The target is a DUF1934 domain-containing protein from Bacillaceae, and the sequence here may represent just one of its domains. The site lies mostly on beta strands, which offer aromatic and aliphatic side chains among polar ones, and extends into neighbouring loops.

Target sequence: MAQPLKKSVHVRLKSTICHPNVEKETFDIETTGELTLKGNQSYLVYEEVQDEKIVRTTVKLGGKSALILRSGGVKMRLPFESGELQTGSYDTDYGTLMITTNTTHLHFEDGYFHVEYELLINDEVAGTYTLELIYTEAD

The binder is a nanobody (VHH), with this starting sequence: EVQLVESGGGLVQPGGSLTLSCAASGFDVSRFLMAWYRQAPGKKRELVAYILVNGSTFYMKSVKGRFTISRDNAKNSVYLQMNSLRAEDTAVYYCAAINLFSFNGYWGQGTLVTVSS

Folding the sequences together gives this model.
């Protein structure tokens, strides 16, 4: 039975947030993380500092779906499956916000993750998001 | 430093009106989901209203038609106009700012609204 393979990776996160009638926002972040390969599943973990707190992000990729989990200053669950509405959440000390993802594009392969989705809150589109992760083995 | 400061709470008779204000510093309210939550004594915190970055609004069922949330980007402030107040609206009201991508969130200290004869 194959053991999980762990690698240090360089991570580049590019995201675009488009709200109707509002100027689009873009983010381009570089960090380091850890990639764990276990069977047909890939787990990418990286950390960033937000407001002096460490925020840990886990991206789980496998099968026809992806899941983004964030913890630390927030607890966030964003599930993605192309052609399916999925229920997620944003949990903070300030309260819980239930959300729905409508995934319009989902593609991942070795070193690359790309998702496009609408975020819905109470059945209204709150924004359209593009997220792209590039992760390459660090020496 | 990031701060949210609520004001405008007080004692009001049933059927009266109040305007709550939330002044923000250290970030731009135009880039956040801005929300009002409330917590009545002995009850869980509940979402009252929010305004999205694009200006779309949501109201909980019991306040729809009576409350109006608005944002003034020039003053970096958010407001909750509360009309036709009822005893059930008595609570501490909290302003919150939520980034829907990173979920960086900020929370005010609260302002007390009491609806009583």
């Amino acid at each position: 039975m194959a053991q999980p393979l762990k690698k240090s990776v360089h991570v580049r996160l590019k995201s675009t947030i488009c709200h109707p009638n509002v100027e689009k926002e873009t983010f381009d972040i570089e960090t380091t993380g850890e990639l764990t390969l276990k069977g047909n599943q890939s787990y990418l973990v990286y950390e960033e500092v937000q407001d002096e707190k460490i925020v840990r992000t886990t991206v789980k990729l496998g099968g026809k779906s992806a899941l983004i989990l964030r913890s630390g200053g927030v607890k966030m669950r964003l599930p993605f499956e192309s052609g399916e509405l999925q229920t997620g959440s944003y949990d903070t000390d300030y309260g819980t916000l239930m959300i729905t993802t409508n995934t319009t594009h989902l593609h991942f392969e070795d070193g690359y993750f790309h998702v496009e989705y609408e975020l819905l809150i109470n059945d209204e589109v709150a924004g359209t998001y593009t997220l792209e992760l590039i992760y390459t083995e660090a020496d | 430093e990031v701060q949210l400061v609520e004001s405008g709470g007080g004692l009001v008779q049933p059927g009266g009106s109040l305007t709550l204000s939330c002044a923000a510093s250290g970030f731009d309210v135009s880039r956040f989901l801005m929300a009002w939550y409330r917590q009545a004594p002995g009850k869980k915190r509940e979402l009252v209203a929010y305004i999205l970055v694009n200006g779309s609004t949501f109201y909980m069922k019991s306040v729809k038609g009576r409350f109006t949330i608005s944002r003034d980007n020039a003053k970096n402030s958010v407001y909750l106009q509360m009309n036709s107040l009822r005893a059930e609206d008595t609570a501490v009201y909290y302003c919150a700012a939520i980034n829907l991508f990173s979920f960086n969130g900020y929370w005010g200290q609260g302002t007390l609204v009491t609806v009583s004869s």

Numbering is sequential along each chain and follows no antibody scheme. Every structure is modelled, and every verdict on binding is a prediction from scoring that model's interface, not a measurement.

At the start, binder Arg31 in CDR1 rests against target Glu25, while CDR2 meets the target around Pro20 and Asn122. CDR3 sets Leu100 against target Tyr90, Leu119 and Ile121, and Phe101 against target Ser15, Ile17 and Tyr129. Each mutant is built from and compared with the working design, meaning the best so far.

## Mutant 1: position 58

The CDR2 replacement p.Phe58Leu leaves the score about level. Leucine lies against target Asn122 as the ring did, though binder Tyr50 loses its hydrogen bond to that residue. This contact apparently does not require an aromatic ring. The working design keeps Phe58.

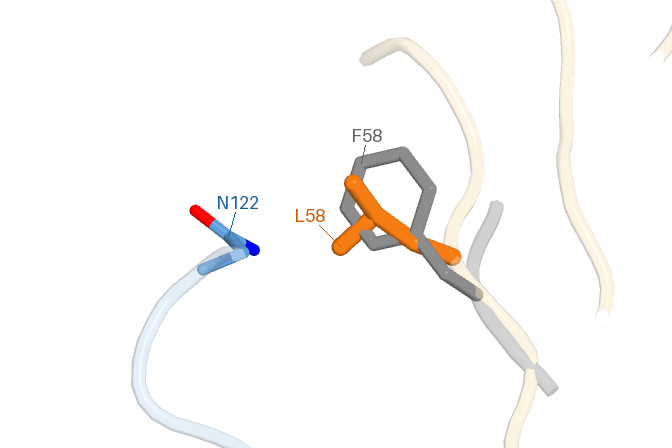
The replacement p.Phe58Leu beside target Asn122, with the old side chain gray, the new one orange and the target blue. Each close-up shows one of several predicted models, with close polar atoms joined by dashes; the text counts only contacts that most of the models share.

## Mutant 2: position 58

At the same position, p.Phe58Arg is inferior by the score and is dropped. Phenylalanine leans on target Asn122, but the arginine mutant cannot be placed reliably. Since leucine is tolerated, a preference for a nonpolar side chain is plausible, though no new contacts confirm it.

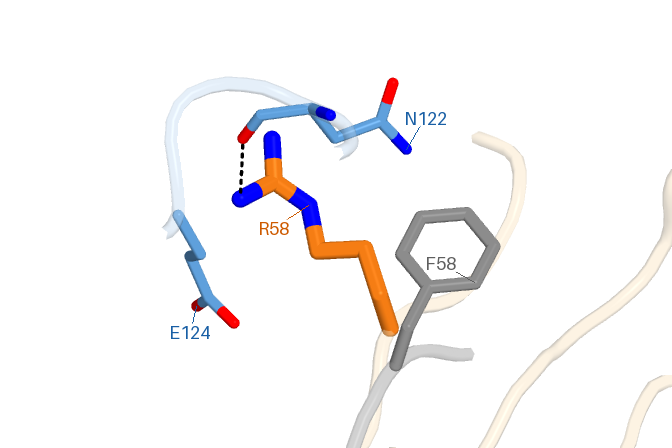
The replacement p.Phe58Arg with target Asn122 and Glu124.

## Mutant 3: positions 31, 103 and 106

Combining p.Arg31His in CDR1 with p.Phe103Val and p.Tyr106Thr in CDR3 gives an inferior score. The original side chains meet target Glu25, Val74 and Asp51 respectively, the last with a hydrogen bond. Shorter ones may fail to reach these partners, but the modelled arrangement is uncertain and no single replacement can be blamed. None is kept.

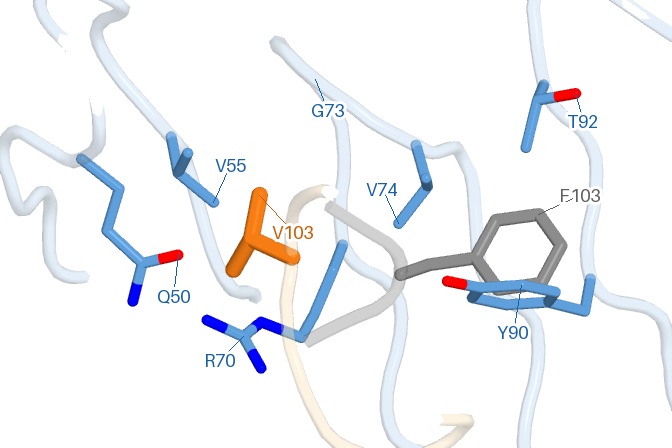
The replacement p.Phe103Val among target residues including Arg70, Val74 and Tyr90.

## Mutant 4: position 102

In CDR3, p.Ser102Leu makes little difference to the score. Serine only grazes target Gln50 and Arg70, whereas leucine reaches target Phe27. A new hydrophobic contact can look attractive without improving predicted binding, and Ser102 stays.

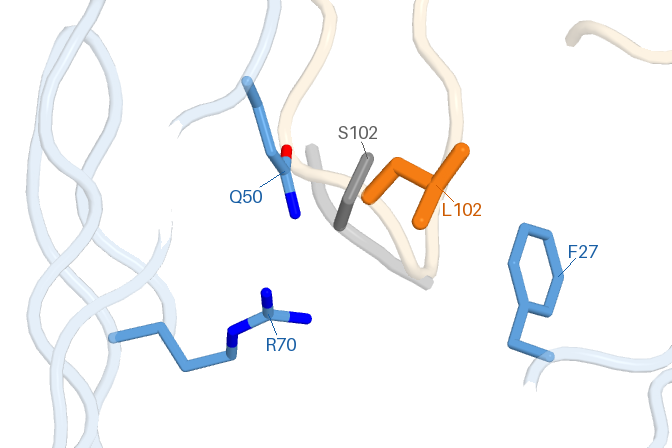
The replacement p.Ser102Leu with target Phe27, Gln50 and Arg70.

## Mutant 5: positions 31, 53 and 99

With p.Arg31Tyr, p.Val53His and p.Asn99Trp, one in each CDR, the mutant is far inferior by the score and is discarded. Beforehand, binder Arg31 touches target Glu25, binder Val53 sits against target His19 and Val22, and binder Asn99 just brushes target Tyr90. Three new rings might crowd the interface, but without a dependable model the cause stays open.

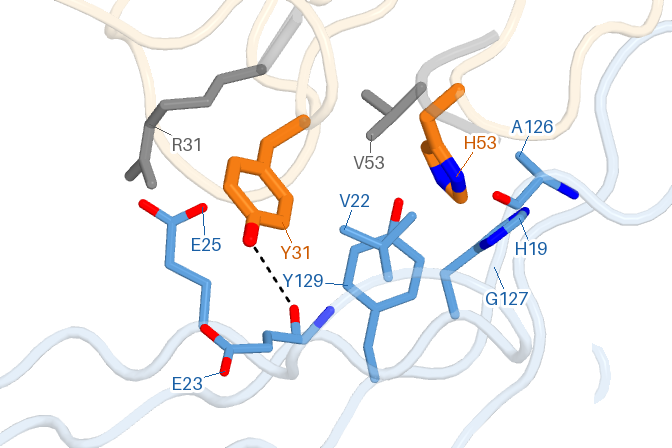
The replacements p.Arg31Tyr and p.Val53His near target His19, Val22 and Glu25.

## Mutant 6: position 54

The score is essentially unchanged by p.Asn54Leu in CDR2. Leucine keeps asparagine's contact with target Pro20 and adds target Asn21, while binder Ser102 gains contact with target Gln50 and a hydrogen bond to target Asp51. However, binder Leu52 and Val53 let go of target Ala126 and His19 respectively. Gains and losses may cancel, and the replacement is not adopted.

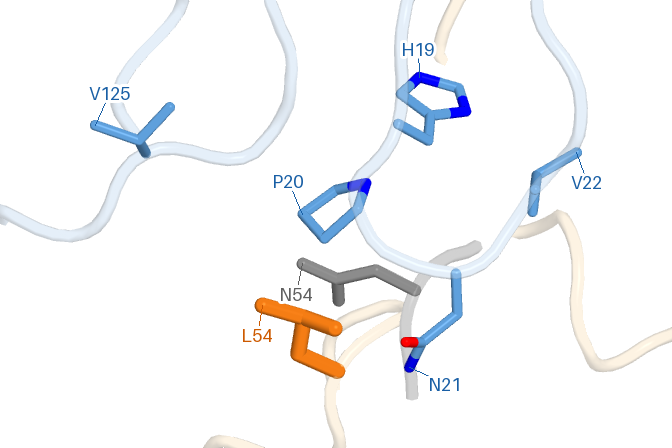
The replacement p.Asn54Leu beside target His19, Pro20, Asn21 and Val22.

## Mutant 7: position 102

Back in CDR3, p.Ser102Met scores on a par with the working design, which stands. Like leucine, flexible methionine trades faint contact with target Gln50 and Arg70 for packing against target Phe27, again without predicted benefit.

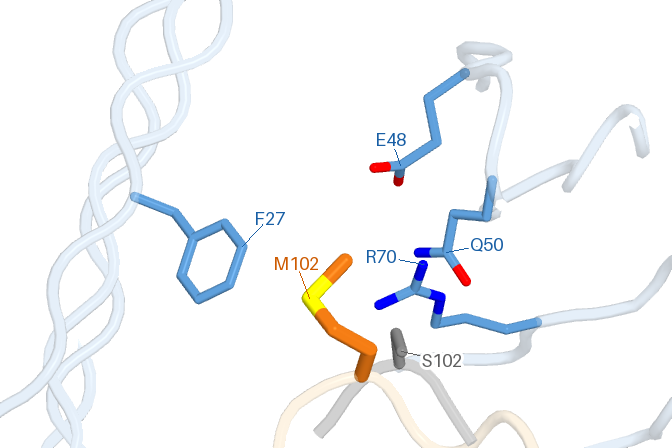
The replacement p.Ser102Met with target Phe27, Glu48, Gln50 and Arg70.

## Mutant 8: position 54

The CDR2 replacement p.Asn54Ser is superior by the score and enters the working design. Asparagine rests on target Pro20, while serine has no consistent partner in this model, and binder Phe103 also loses target Val74. The contacts do not explain the gain, although a smaller side chain may be easier to accommodate beside this target loop.

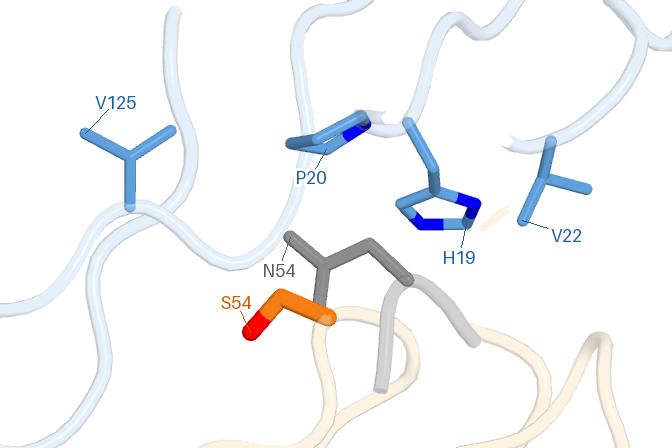
The replacement p.Asn54Ser near target His19, Pro20, Val22 and Val125.

## Mutant 9: position 101

In CDR3, p.Phe101Leu proves far superior by the score and is carried forward. In the working design, phenylalanine touches target Ile17, Phe27 and Tyr129. Leucine lies across two target strands, meeting Ser15, Thr16 and Ile17 on one and Glu25, Thr26 and Phe27 on the other.

Elsewhere, binder Tyr37 and Tyr50 gain hydrogen bonds to the target backbone at Thr96 and Ile121 respectively, and binder Phe103 picks up target Tyr129. These scattered changes suggest that the smaller, branched side chain lets the whole nanobody settle better.

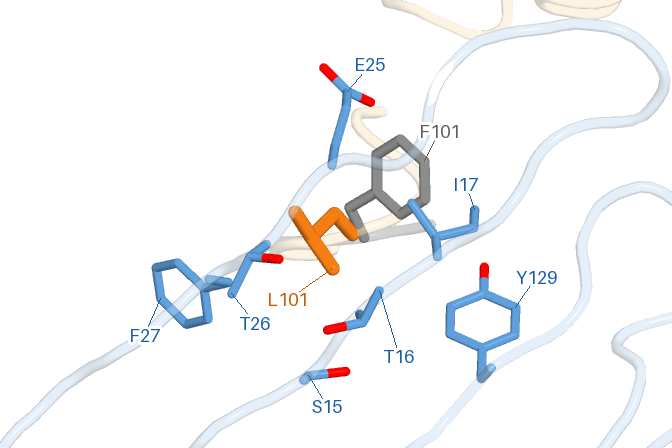
The replacement p.Phe101Leu with target Ser15 to Ile17, Glu25 to Phe27, and Tyr129.

## Mutant 10: position 103

Enlarging a CDR3 ring with p.Phe103Trp yields a comparable score, so the working design is unchanged. Both residues nestle against target Met76, Tyr90 and Leu119 and make a backbone hydrogen bond to that tyrosine. Tryptophan gives up target Tyr129, while binder Leu100 gains target Leu119. Either aromatic seems to suit this hydrophobic patch.

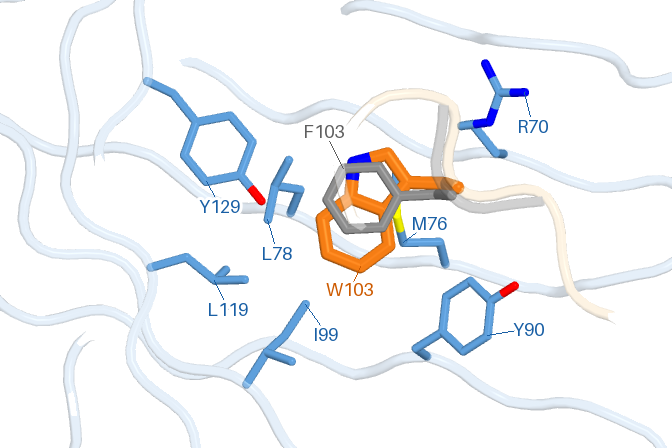
The replacement p.Phe103Trp among target Met76, Tyr90, Leu119 and Tyr129.

## Mutant 11: position 104

Next along CDR3, p.Asn104Thr is neutral by the score and is set aside. Threonine preserves asparagine's hydrogen bond to target Gln50 but not its packing there, suggesting that the polar link may matter more.

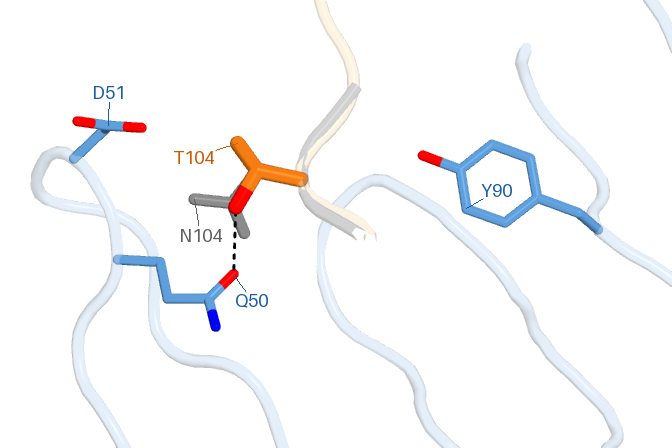
The replacement p.Asn104Thr with target Gln50, Asp51 and Tyr90.

## Mutant 12: positions 103, 104 and 105

Together, p.Phe103Trp, p.Asn104Thr and p.Gly105Ser in CDR3 earn a superior score, and all three join the working design. Binder Trp103 keeps the hydrophobic patch, exchanging target Tyr129 for Ile99, and binder Thr104 still hydrogen bonds to target Gln50. Where glycine offered only a backbone hydrogen bond to target Tyr90, serine both bonds with it and presses against it. Binder Ser102 adds a backbone hydrogen bond to target Gln50, while binder Tyr50 loses target Leu97.

The first two replacements are each neutral alone, but p.Gly105Ser has no separate test. The gain could come from the serine or from the neighbours reshaping the loop together.

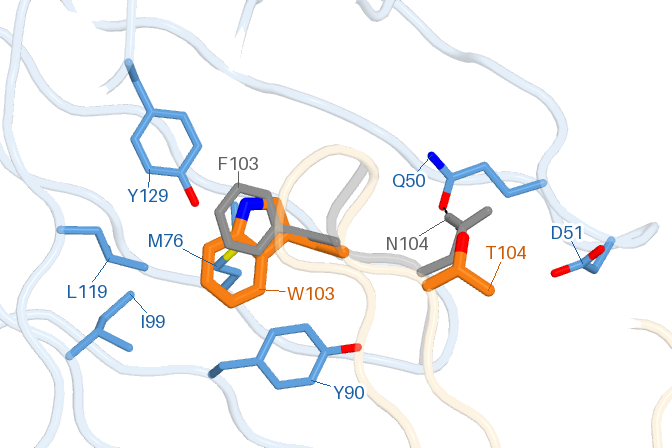
The replacements p.Phe103Trp and p.Asn104Thr with target Gln50, Met76, Tyr90, Ile99 and Leu119.

## Mutant 13: position 103

By the score, p.Trp103Leu is far inferior, so tryptophan stays. Leucine retains target Met76 and Tyr90 and adds Arg70, but loses target Ile99, Leu119 and the backbone hydrogen bond to Tyr90. Despite some new packing elsewhere, binder Arg31 loses its salt bridge with target Glu25, and binder framework residues Tyr37 and Arg45 lose hydrogen bonds to the target backbone. A large aromatic here probably anchors an orientation on which those other contacts depend.

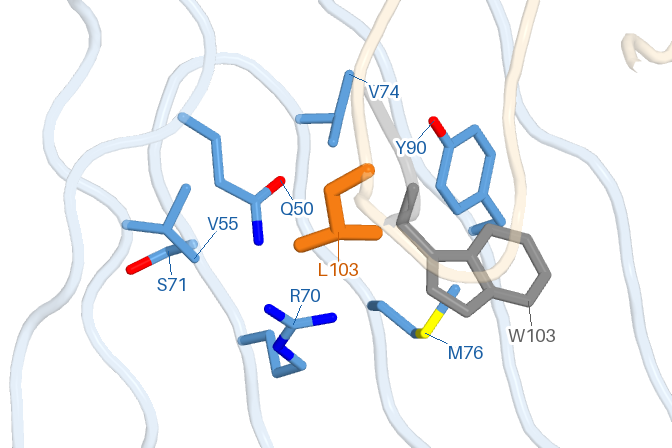
The replacement p.Trp103Leu near target Arg70, Val74, Met76 and Tyr90.

## Mutant 14: position 102

Introducing p.Ser102Tyr hardly moves the score, and serine is retained. Tyrosine keeps the backbone hydrogen bond to target Gln50, adds another to target Arg70 and reaches target Phe27. Binder Thr104 gains packing with target Gln50 as binder Leu101 loses target Thr16. Even an aromatic partner for that phenylalanine brings no net predicted gain.

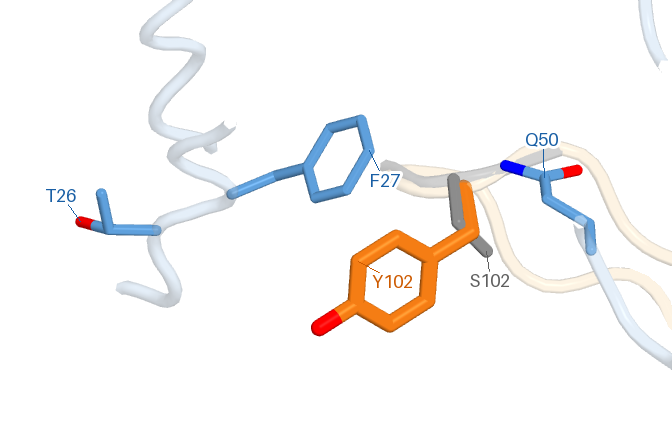
The replacement p.Ser102Tyr with target Thr26, Phe27 and Gln50.

## Mutant 15: position 101

Restoring the original CDR3 residue with p.Leu101Phe produces an inferior score, and leucine remains. The ring touches the same residues on both target strands, and binder Leu100 gains target His19, but binder Ser102 loses its backbone hydrogen bond to target Gln50. Leucine's advantage therefore seems to lie in how its shape fits, more than in which residues it reaches.

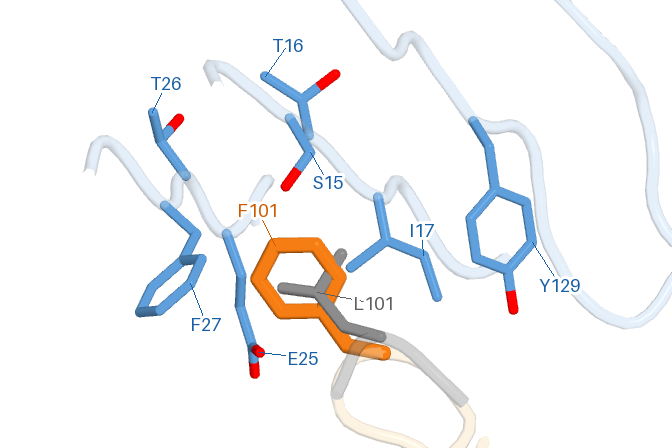
The replacement p.Leu101Phe against target Ser15 to Ile17 and Glu25 to Phe27.

## Mutant 16: position 54

In CDR2, p.Ser54Thr roughly ties with the working design and is not taken up. Serine by now rests on target Pro20, whereas threonine touches target His19. Both small hydroxyl side chains appear acceptable beside this loop.

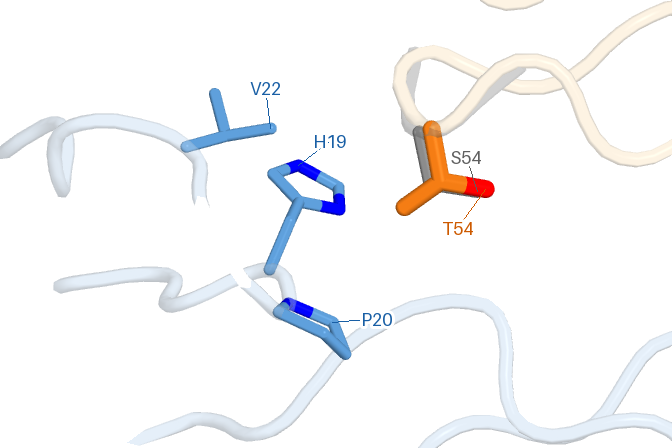
The replacement p.Ser54Thr beside target His19, Pro20 and Val22.

## Mutant 17: position 52

The CDR2 mutant p.Leu52Phe comes out inferior by the score and is left behind. Leucine touches only target Ala126, while phenylalanine also spreads onto target Ile121 and Glu124. Meanwhile, binder Ser56 loses its hydrogen bond to that glutamate, and binder Trp103 and Ser105 lose packing against target Ile99 and Tyr90 respectively. The added bulk may win local contact by displacing more useful interactions.

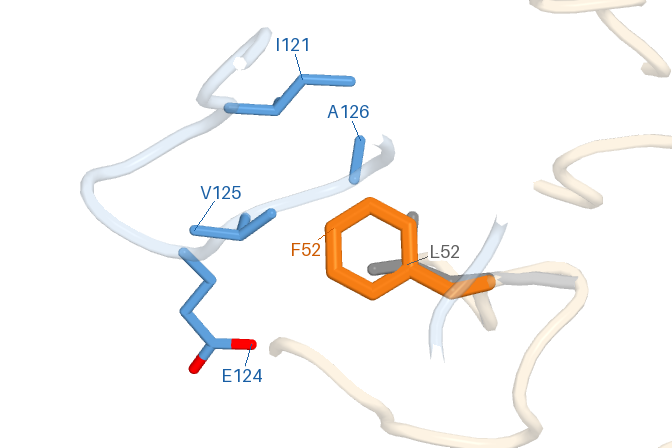
The replacement p.Leu52Phe with target Ile121, Glu124, Val125 and Ala126.

## Mutant 18: position 102

With p.Ser102Thr, the score holds about steady and the working design stands. Threonine keeps serine's backbone hydrogen bond to target Gln50, adds one to target Arg70 and meets target Phe27. As with leucine, methionine and tyrosine, the extra contact is tolerated without being rewarded.

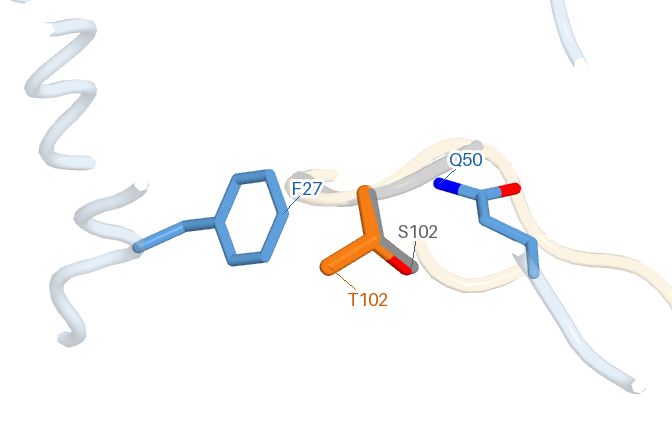
The replacement p.Ser102Thr with target Phe27 and Gln50.

## The resulting design

The best design overall is mutant 12, which carries p.Asn54Ser, p.Phe101Leu, p.Phe103Trp, p.Asn104Thr and p.Gly105Ser. It is far superior to the start by the score, and its interface is predicted with confidence.

Final sequence: EVQLVESGGGLVQPGGSLTLSCAASGFDVSRFLMAWYRQAPGKKRELVAYILVSGSTFYMKSVKGRFTISRDNAKNSVYLQMNSLRAEDTAVYYCAAINLLSWTSYWGQGTLVTVSS

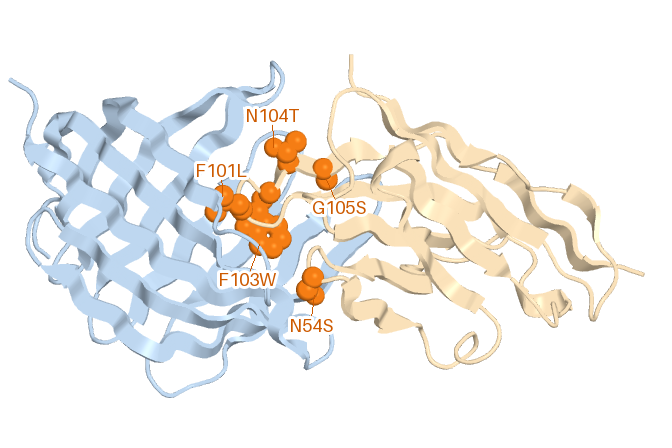
The whole final complex, with the target pale blue, the binder pale orange and the side chains that differ from the start as orange spheres.

## What this target wants

The predictions favor a CDR3 with two differently sized hydrophobic anchors. Binder position 101 does better with leucine than phenylalanine across the target strands bearing Ile17 and Phe27. Binder position 103 suits a large aromatic against target Met76, Tyr90, Ile99 and Leu119, with tryptophan scoring best alongside binder Thr104 and Ser105, which hydrogen bond to target Gln50 and Tyr90.

In CDR2, they favor serine or threonine at position 54, leucine over phenylalanine at 52, and phenylalanine or leucine over arginine at 58. The modelled interface also includes binder Arg31 paired with target Glu25, binder Tyr106 bonded to target Asp51, and binder framework residues Tyr37, Arg45 and Trp107 along target Tyr94 to Thr96. These look worth preserving, although none is tested alone.

Binder position 102 accepts varied side chains, with no predicted gain from reaching target Phe27. The changes to avoid in the binder, according to the predictions, are shrinking 103 to an aliphatic residue, putting phenylalanine at 52 or 101, and placing arginine at 58.